# Designing an antibody Fv against a putative 3-methyladenine DNA glycosylase

The target was a putative 3-methyladenine DNA glycosylase from Actinomycetes.

Target sequence: MIDLSAPATDVAPLLLGATIWHGPVAVRLTEVEAYTGLDDPASHAFRGPTPRARVMFGPPSHVYVYLSYGMHRCVNLVCSPDGVASAVLLRGGRVIAGEEDARLRRGGVPENRLACGPGNMGSALGATLEESGDPVELIDPDATSTSGWRLQPADHPVEFRQGPRVGISRNVDAPWRWWIPEDPTVSGPRK

Starting heavy (HC) and light (LC) chains, each numbered sequentially: VH: QVQLKESGPGLVAPSQSLSITCTVSGFDMIDALEHWVRQPPGKGLEWLGIINSDGLAKYDSALMSRLSISKDNSKSQVFLKMNSLQSTDTAMYYCASRDTMSEDDEMYWGQGTLVTVSA VL: DVLMTQTPLSLPVSLGDQASISCRSSQILEQFPIGDELEWYLQKPGQSPKLLIYKASNRYSGVPDRFSGSGSGTDFTLKISGVEAEDLGVYYCFQHSEETPTFGGGTQLEIK

Folding the sequences together gives this model.
């Protein structure tokens, strides 16, 4: 079982091979990044609980959705206890259920590119800004729910690589990106 | 080699419509964001709108009632339509493609096409 | 929409000078976890704009080390150490945060 009340840096590697659901669409995660709070200059939480970053300081096991490029909705899982900011950005994965819905949102791209990249992930899942702060239900493989945000742990531990985060200008050496090596759904360096 | 090329009407009468086609080569538009930007003579850059690979478009709020952006991924083309032209719509019109899969947020620009709105 | 105010409008320099260009937004541009959604472009006469800096401080591939971007929140700066002739032109900041993307008004870098 994944304990989302742990710091995002402890949660993130456990999310590889896990499945995030939004309604009928499911994505098996292959690339994630961790962001912390007041000690992480790359985090929006670095400046404290501003209106934008307040969700990160809230209870764990909720989504944080933000707008990128003025167009894409990027999805994060909030971690750490209420009052302490951290989150895991969902950067890449393989759509394993609801592929037809995901393909309609993504304009018919190849299967391995549906959820490759944080913006594409949000599009494939059908994430909205209004859902920022919504709960994520932890489920097992037998769960029958078909609505809302749900997280299913990986069936088996996965081998992964760890390294620097992508596309940041501060705290560039922190090794807070995890990915399944050589997976075509990984959006950053994948060796 | 990536190239974007705008093709537009050149001269258009007031109150008429503008149609510009951007043709993209050497680049896969599947993961791209396509921007339209204009520049009136001697003035700065003005963002007009964006369309993603899914066909979802957004527009400048002041112009949105007159703008339409669409694309055809199979033809590697992006289309700009603007209705009810005025002389203030005279500008160089650029298309630009952002590669959202690039670590460097790569942005490719066309050379632009001049549209003059004159009686 | 987010208003981007650039200063100065015109910046005359001698070759080899340092140059500093400011861009101020009407609202905070930072988004978790992607840093600032602020870019800098150079448009040389008769050419299309070219990307110099993305995410406020990351140099685009092939951009010389003399260019540096900094800032966060509402205040951003582009600095050029040792201006060269090829750097002359108009510089624009560009934001693509929450609202519709917007350009700054431009700064003309020109010879004294």
């Amino acid at each position: 079982m994944i304990d989302l009340s742990a710091p995002a840096t402890d949660v993130a590697p456990l999310l590889l091979g896990a499945t995030i659901w939004h309604g009928p669409v499911a994505v098996r995660l292959t690339e994630v990044e961790a962001y912390t709070g007041l000690d992480d200059p790359a985090s929006h939480a670095f400046r404290g609980p501003t209106p934008r970053a307040r969700v990160m300081f809230g209870p764990p096991s909720h989504v944080y959705v933000y707008l990128s490029y003025g167009m894409h909705r990027c999805v994060n899982l909030v971690c750490s206890p209420d009052g302490v900011a951290s989150a895991v950005l969902l950067r890449g994965g393989r759509v394993i259920a609801g592929e037809e819905d995901a393909r309609l949102r993504r304009g018919g791209v190849p299967e391995n590119r549906l959820a490759c990249g944080p913006g594409n992930m949000g599009s494939a899942l059908g994430a909205t800004l209004e859902e920022s702060g919504d709960p994520v239900e932890l489920i097992d493989p037998d769960a029958t729910s078909t609505s809302g945000w749900r997280l299913q742990p990986a069936d088996h531990p996965v081998e992964f690589r760890q390294g620097p985060r992508v596309g940041i200008s501060r705290n560039v050496d922190a090794p807070w990106r995890w990915w399944i090596p050589e997976d075509p759904t990984v959006s950053g360096p994948r060796k | 080699q990536v190239q974007l090329k705008e093709s537009g009407p050149g001269l258009v009468a007031p109150s008429q419509s503008l149609s510009i086609t951007c043709t993209v080569s050497g680049f896969d538009m599947i993961d791209a964001l396509e921007h339209w930007v204009r520049q009136p003579p001697g003035k700065g850059l003005e963002w007009l709108g964006i369309i993603n690979s899914d066909g979802l478009a957004k527009y400048d709020s002041a112009l949105m009632s007159r703008l339409s952006i669409s694309k055809d991924n199979s033809k590697s083309q992006v289309f700009l339509k603007m209705n009810s032209l005025q002389s203030t719509d005279t500008a160089m019109y650029y298309c630009a493609s952002r590669d959202t899969m690039s670590e460097d947020d790569e942005m490719y620009w066309g050379q632009g096409t001049l549209v003059t709105v004159s009686a | 929409d987010v208003l981007m105010t650039q200063t100065p409008l015109s910046l005359p320099v001698s070759l080899g000078d340092q140059a500093s260009i400011s861009c101020r937004s009407s609202q905070i541009l930072e988004q978790f976890p992607i840093g600032d959604e602020l870019e800098w472009y150079l448009q040389k006469p008769g050419q299309s704009p070219k990307l110099l800096i993305y995410k406020a401080s990351n140099r685009y591939s092939g951009v010389p080390d003399r260019f540096s971007g900094s800032g966060s929140g509402t205040d951003f700066t582009l600095k050029i150490s040792g201006v060269e002739a090829e750097d002359l032109g108009v510089y624009y900041c560009f934001q693509h945060s929450e609202e519709t993307p917007t350009f700054g008004g431009g700064t003309q870098l020109e010879i004294k």

All structures and binding outcomes here were computed, and none was measured in an assay.

## The HC loops and their target partners

The first mutant swapped HC Leu33, in CDR-H1, to Glu, and predicted affinity fell sharply. Leucine had rested against target Tyr69, Met71 and His72, whereas the mutant could not be placed reliably on the target. Burying a carboxylate among these largely nonpolar side chains probably cost too much lost hydration.

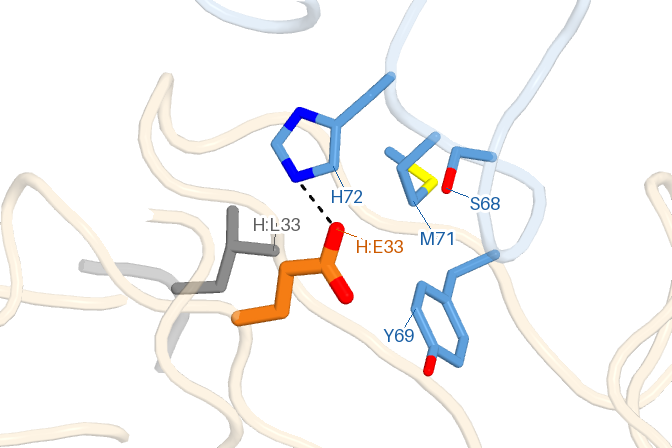
HC Leu33 to Glu beside target Ser68, Tyr69, Met71 and His72, with the old side chain gray, the new one orange and target residues blue. Dashes in these pictures mark polar contacts in a single prediction; the discussion ignores those that don't recur across predictions.

Swapping HC Glu103 to Gly, in CDR-H3, was predicted to improve binding. Glutamate had only grazed target Val166, and glycine lightly brushed Val166 and Gly167. Such faint contacts explained little, though shedding a charged side chain with no partner may have helped. This mutant became the best design so far.

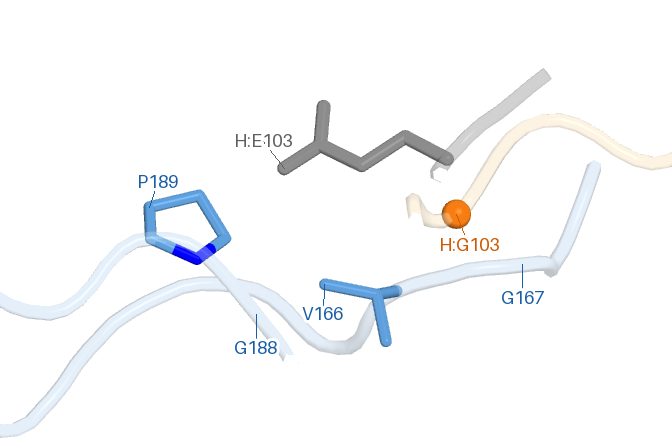
HC Glu103 to Gly near target Val166, Gly167, Gly188 and Pro189.

With HC Asp31 changed to Trp, in CDR-H1, predicted binding was far weaker. Aspartate had formed a salt bridge with Arg113 on a target helix, and the mutant had no dependable bound pose. Tryptophan could not supply that charge, and its bulk may have added to the problem.

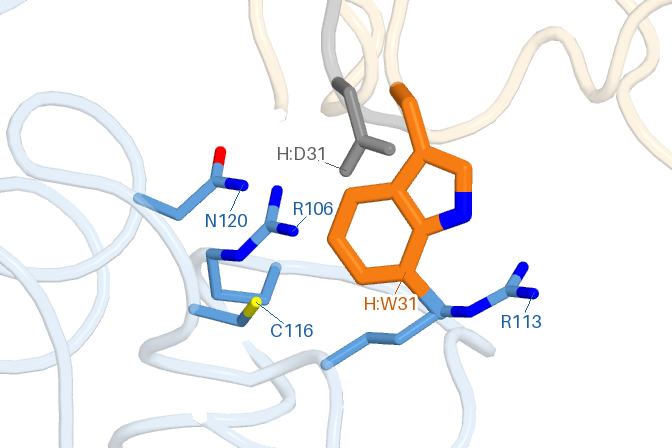
HC Asp31 to Trp near target Arg106, Arg113, Cys116 and Asn120.

In CDR-H2, HC Asp54 to Gln was predicted to destabilize the complex. Glutamine kept the packing against target Arg105 and Arg106 and the hydrogen bond to Ser123, and added one to the Arg105 backbone. However, it gave up the salt bridge to Arg106, which paired with HC Asp31 instead. The new interactions apparently did not make up for the missing charge.

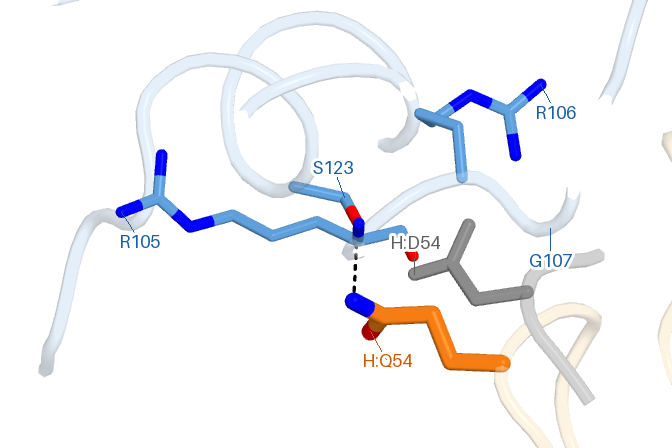
HC Asp54 to Gln with target Arg105, Arg106, Gly107 and Ser123.

## CDR-L1 at the rim

LC Pro33 to Ala left predicted affinity about the same. Proline had made only glancing contact with target Pro41, and alanine made no lasting contact, so this side chain seemed to contribute little. The swap was not kept.

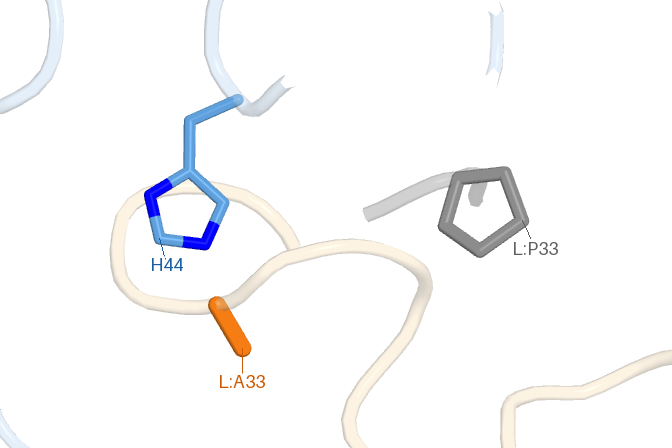
LC Pro33 to Ala near target His44, with the old binder laid onto the new pose.

## CDR-H1 and CDR-H2

The mutant carrying HC Leu33 to Arg was expected to be a much weaker binder than the best design so far. Leucine's packing against target Tyr69, Met71 and His72 gave way to an uncertain pose. Since both charges had now fared badly, the site appeared to need nonpolar packing.

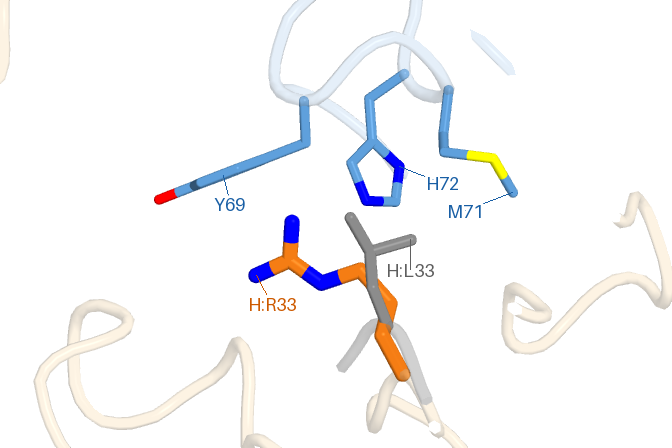
HC Leu33 to Arg beside target Tyr69, Met71 and His72.

Predicted affinity fell when HC Asn52, in CDR-H2, was swapped to Asp. Both residues lay against target Met71, although in the mutant HC Ile30 lost its packing on target Arg113. Because asparagine and aspartate are nearly the same shape, the likely cost was a charge next to the nonpolar methionine.

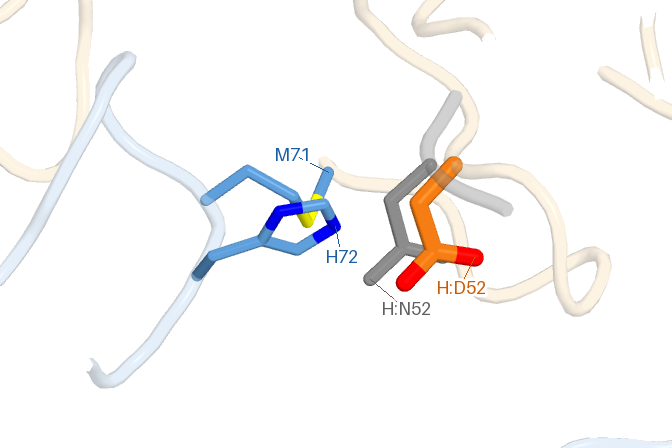
HC Asn52 to Asp beside target Met71 and His72.

HC Asp31 to Met was predicted to impair binding severely. The model offered no trustworthy complex once the aspartate that paired with target Arg113 was gone. Methionine is slimmer and more flexible than tryptophan, so the lost salt bridge was a better shared explanation than ring bulk.

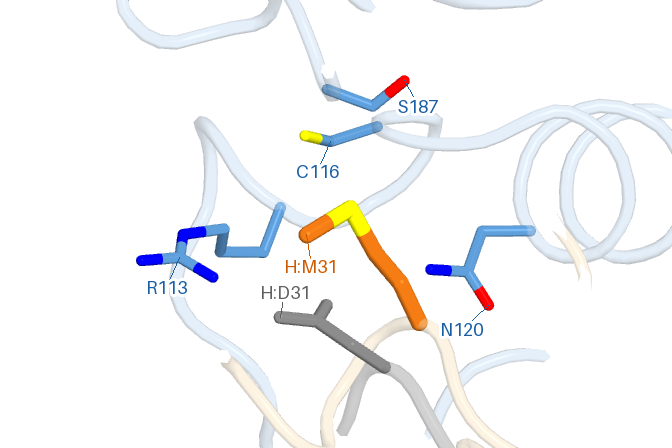
HC Asp31 to Met near target Arg113, Cys116, Asn120 and Ser187.

## CDR-H3

Swapping HC Gly103 to Ser made no real difference to predicted binding. Serine skimmed target Val166 and Gly167 as glycine had, and HC Ile30 picked up contact with target Pro110. This suggested that the earlier gain came from removing glutamate rather than from glycine's unusual flexibility. Gly103 stayed.

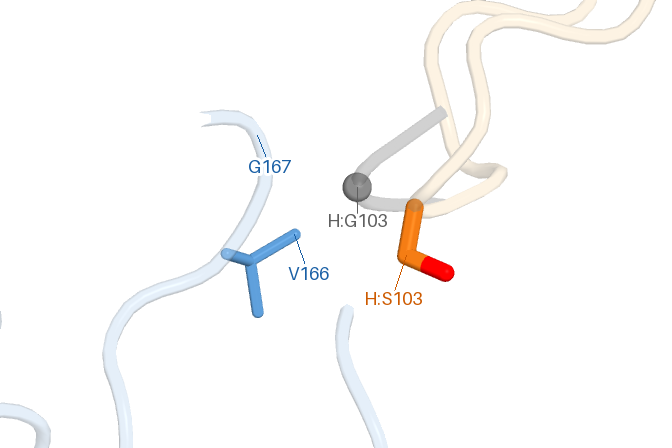
HC Gly103 to Ser near target Val166 and Gly167.

HC Arg98 to Glu was predicted to destabilize the complex greatly. Arginine had lain against target Tyr69, but with glutamate no convincing pose emerged. An acid may have been poorly suited to the ring's surroundings, which already included HC Asp105.

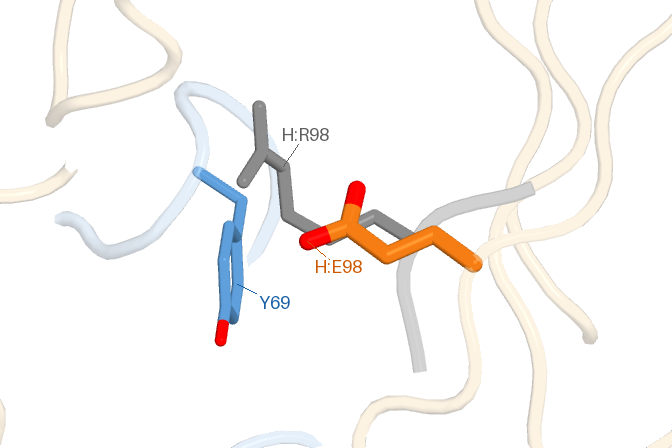
HC Arg98 to Glu beside target Tyr69.

Predicted affinity rose with HC Met101 to Val. Methionine had touched target Cys116, Gly117 and Ser187, while its backbone hydrogen-bonded to target Arg91. Valine kept that bond and the Ser187 contact but packed less extensively, so the contacts alone did not explain the gain. A short, branched side chain may lose less freedom on binding. This mutant, which also carried Gly103, became the best design so far.

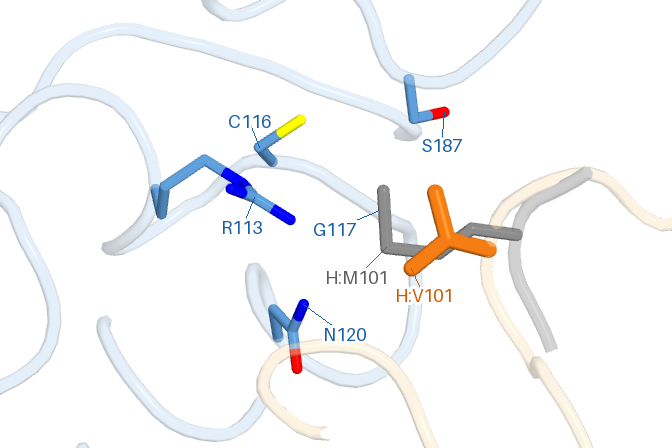
HC Met101 to Val near target Arg113, Cys116, Gly117, Asn120 and Ser187.

With HC Arg98 swapped to Asn, predicted binding was essentially unchanged. Asparagine retained the packing on target Tyr69 and added a hydrogen bond to it, while the pose shifted. HC His35 and Ile50 gained contact with Tyr69, and HC Lys58 with target Gly70. In exchange, HC Leu56 left target Met71, HC Thr100 left Tyr69, and LC Asn58 lost a hydrogen bond to target Ser169.

Positive charge at HC position 98 thus seemed dispensable, pointing to negative charge as glutamate's problem. Arg98 was retained.

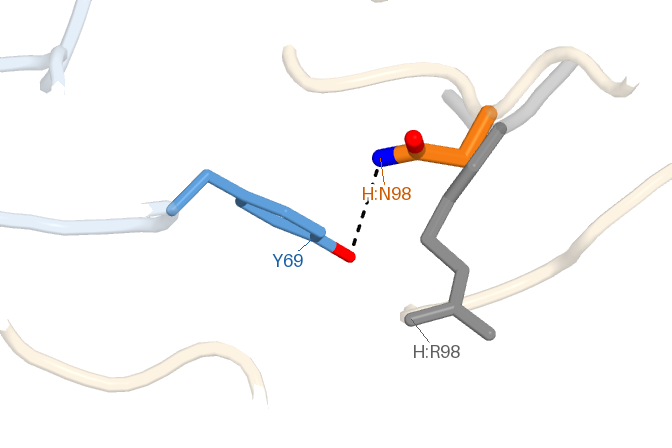
HC Arg98 to Asn beside target Tyr69.

## Around target Tyr69 and His72

HC Ser53 to Thr, in CDR-H2, was predicted to stabilize the complex. Serine had hydrogen-bonded to target Arg106. Threonine bonded to Arg106 through its backbone, formed hydrogen bonds with target His72 and Asn120, and packed against His72. Meanwhile, HC Leu33 lost contact with His72 and HC Leu56 with target Met71. The added methyl group plausibly filled space and oriented the hydroxyl. The swap joined Gly103 and Val101 in the best design so far.

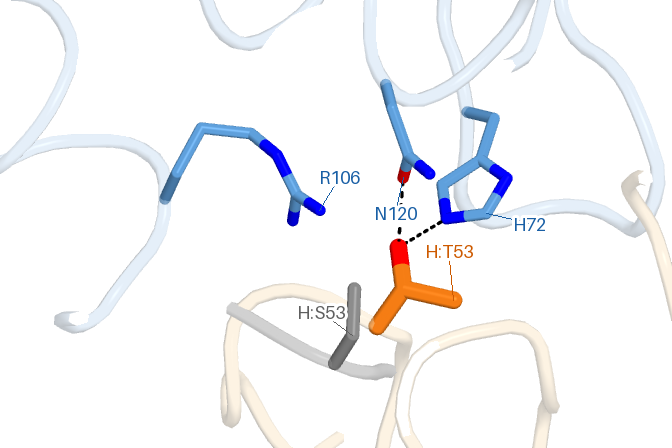
HC Ser53 to Thr with target His72, Arg106 and Asn120.

Predicted binding was much weaker after HC Leu33 was swapped to Gly. By then leucine packed only on target Tyr69, yet removing its side chain left the pose unresolved. Glycine added no charge, so the common thread among the swaps here was probably the loss of leucine's hydrophobic fit.

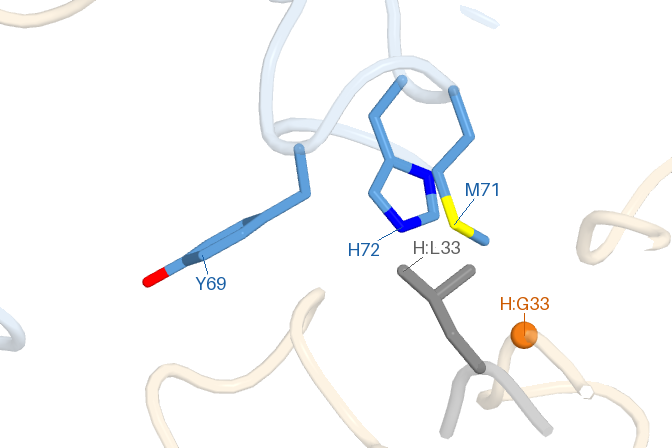
HC Leu33 to Gly beside target Tyr69, Met71 and His72.

## The base of CDR-H3

HC Glu106 to Arg had no appreciable effect on predicted affinity. Neither residue made persistent contact with the target, which probably explained why reversing the charge was tolerated. The swap was not carried forward.

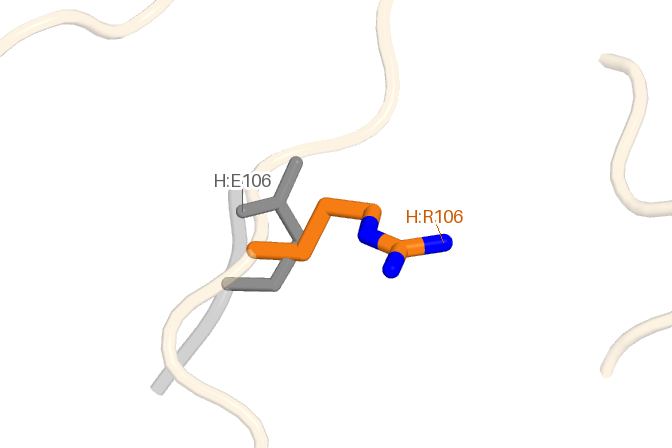
HC Glu106 to Arg, with no target residue close enough to be drawn.

## What this target wants from a binder

The best design overall combined HC Ser53 to Thr, Met101 to Val and Glu103 to Gly. It had a confidently modelled interface and was expected to be a far stronger binder than the starting Fv.

Final sequence: VH: QVQLKESGPGLVAPSQSLSITCTVSGFDMIDALEHWVRQPPGKGLEWLGIINTDGLAKYDSALMSRLSISKDNSKSQVFLKMNSLQSTDTAMYYCASRDTVSGDDEMYWGQGTLVTVSA VL: DVLMTQTPLSLPVSLGDQASISCRSSQILEQFPIGDELEWYLQKPGQSPKLLIYKASNRYSGVPDRFSGSGSGTDFTLKISGVEAEDLGVYYCFQHSEETPTFGGGTQLEIK

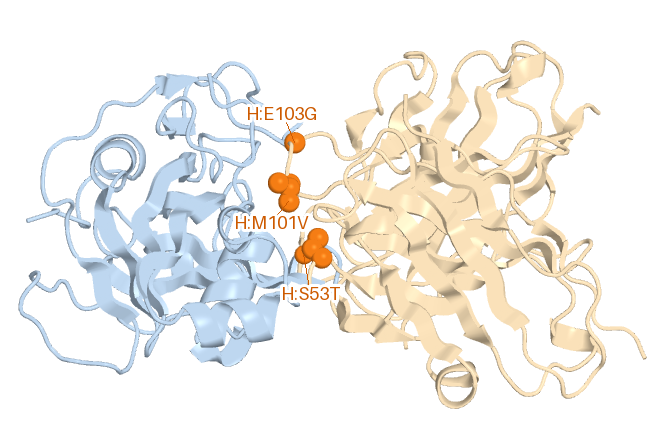
The final complex, with the target pale blue, the binder pale orange and side chains that differ from the start as orange spheres.

Around target Tyr69, Met71 and His72, the predictions favored hydrophobic leucine at HC 33, neutral asparagine at HC 52, and arginine or asparagine at HC 98. Threonine at HC 53 was preferred for linking target His72, Arg106 and Asn120.

On the target's basic helices, the predictions favored acids: HC Asp31 facing Arg113 and HC Asp54 facing Arg106. HC Asp28 also paired with Arg113, although it was never varied. In CDR-H3, compact residues did well, with valine at HC 101 and glycine or serine at HC 103.

LC Pro33 and HC Glu106 each tolerated the swap tried. Other LC contacts, such as Phe32 against target His44, Arg52 and Tyr66, went untested.

The predictions argued against giving HC 33 a charge or removing its side chain, placing an acid at HC 52 or 98, and neutralizing the aspartate at HC 31 or 54.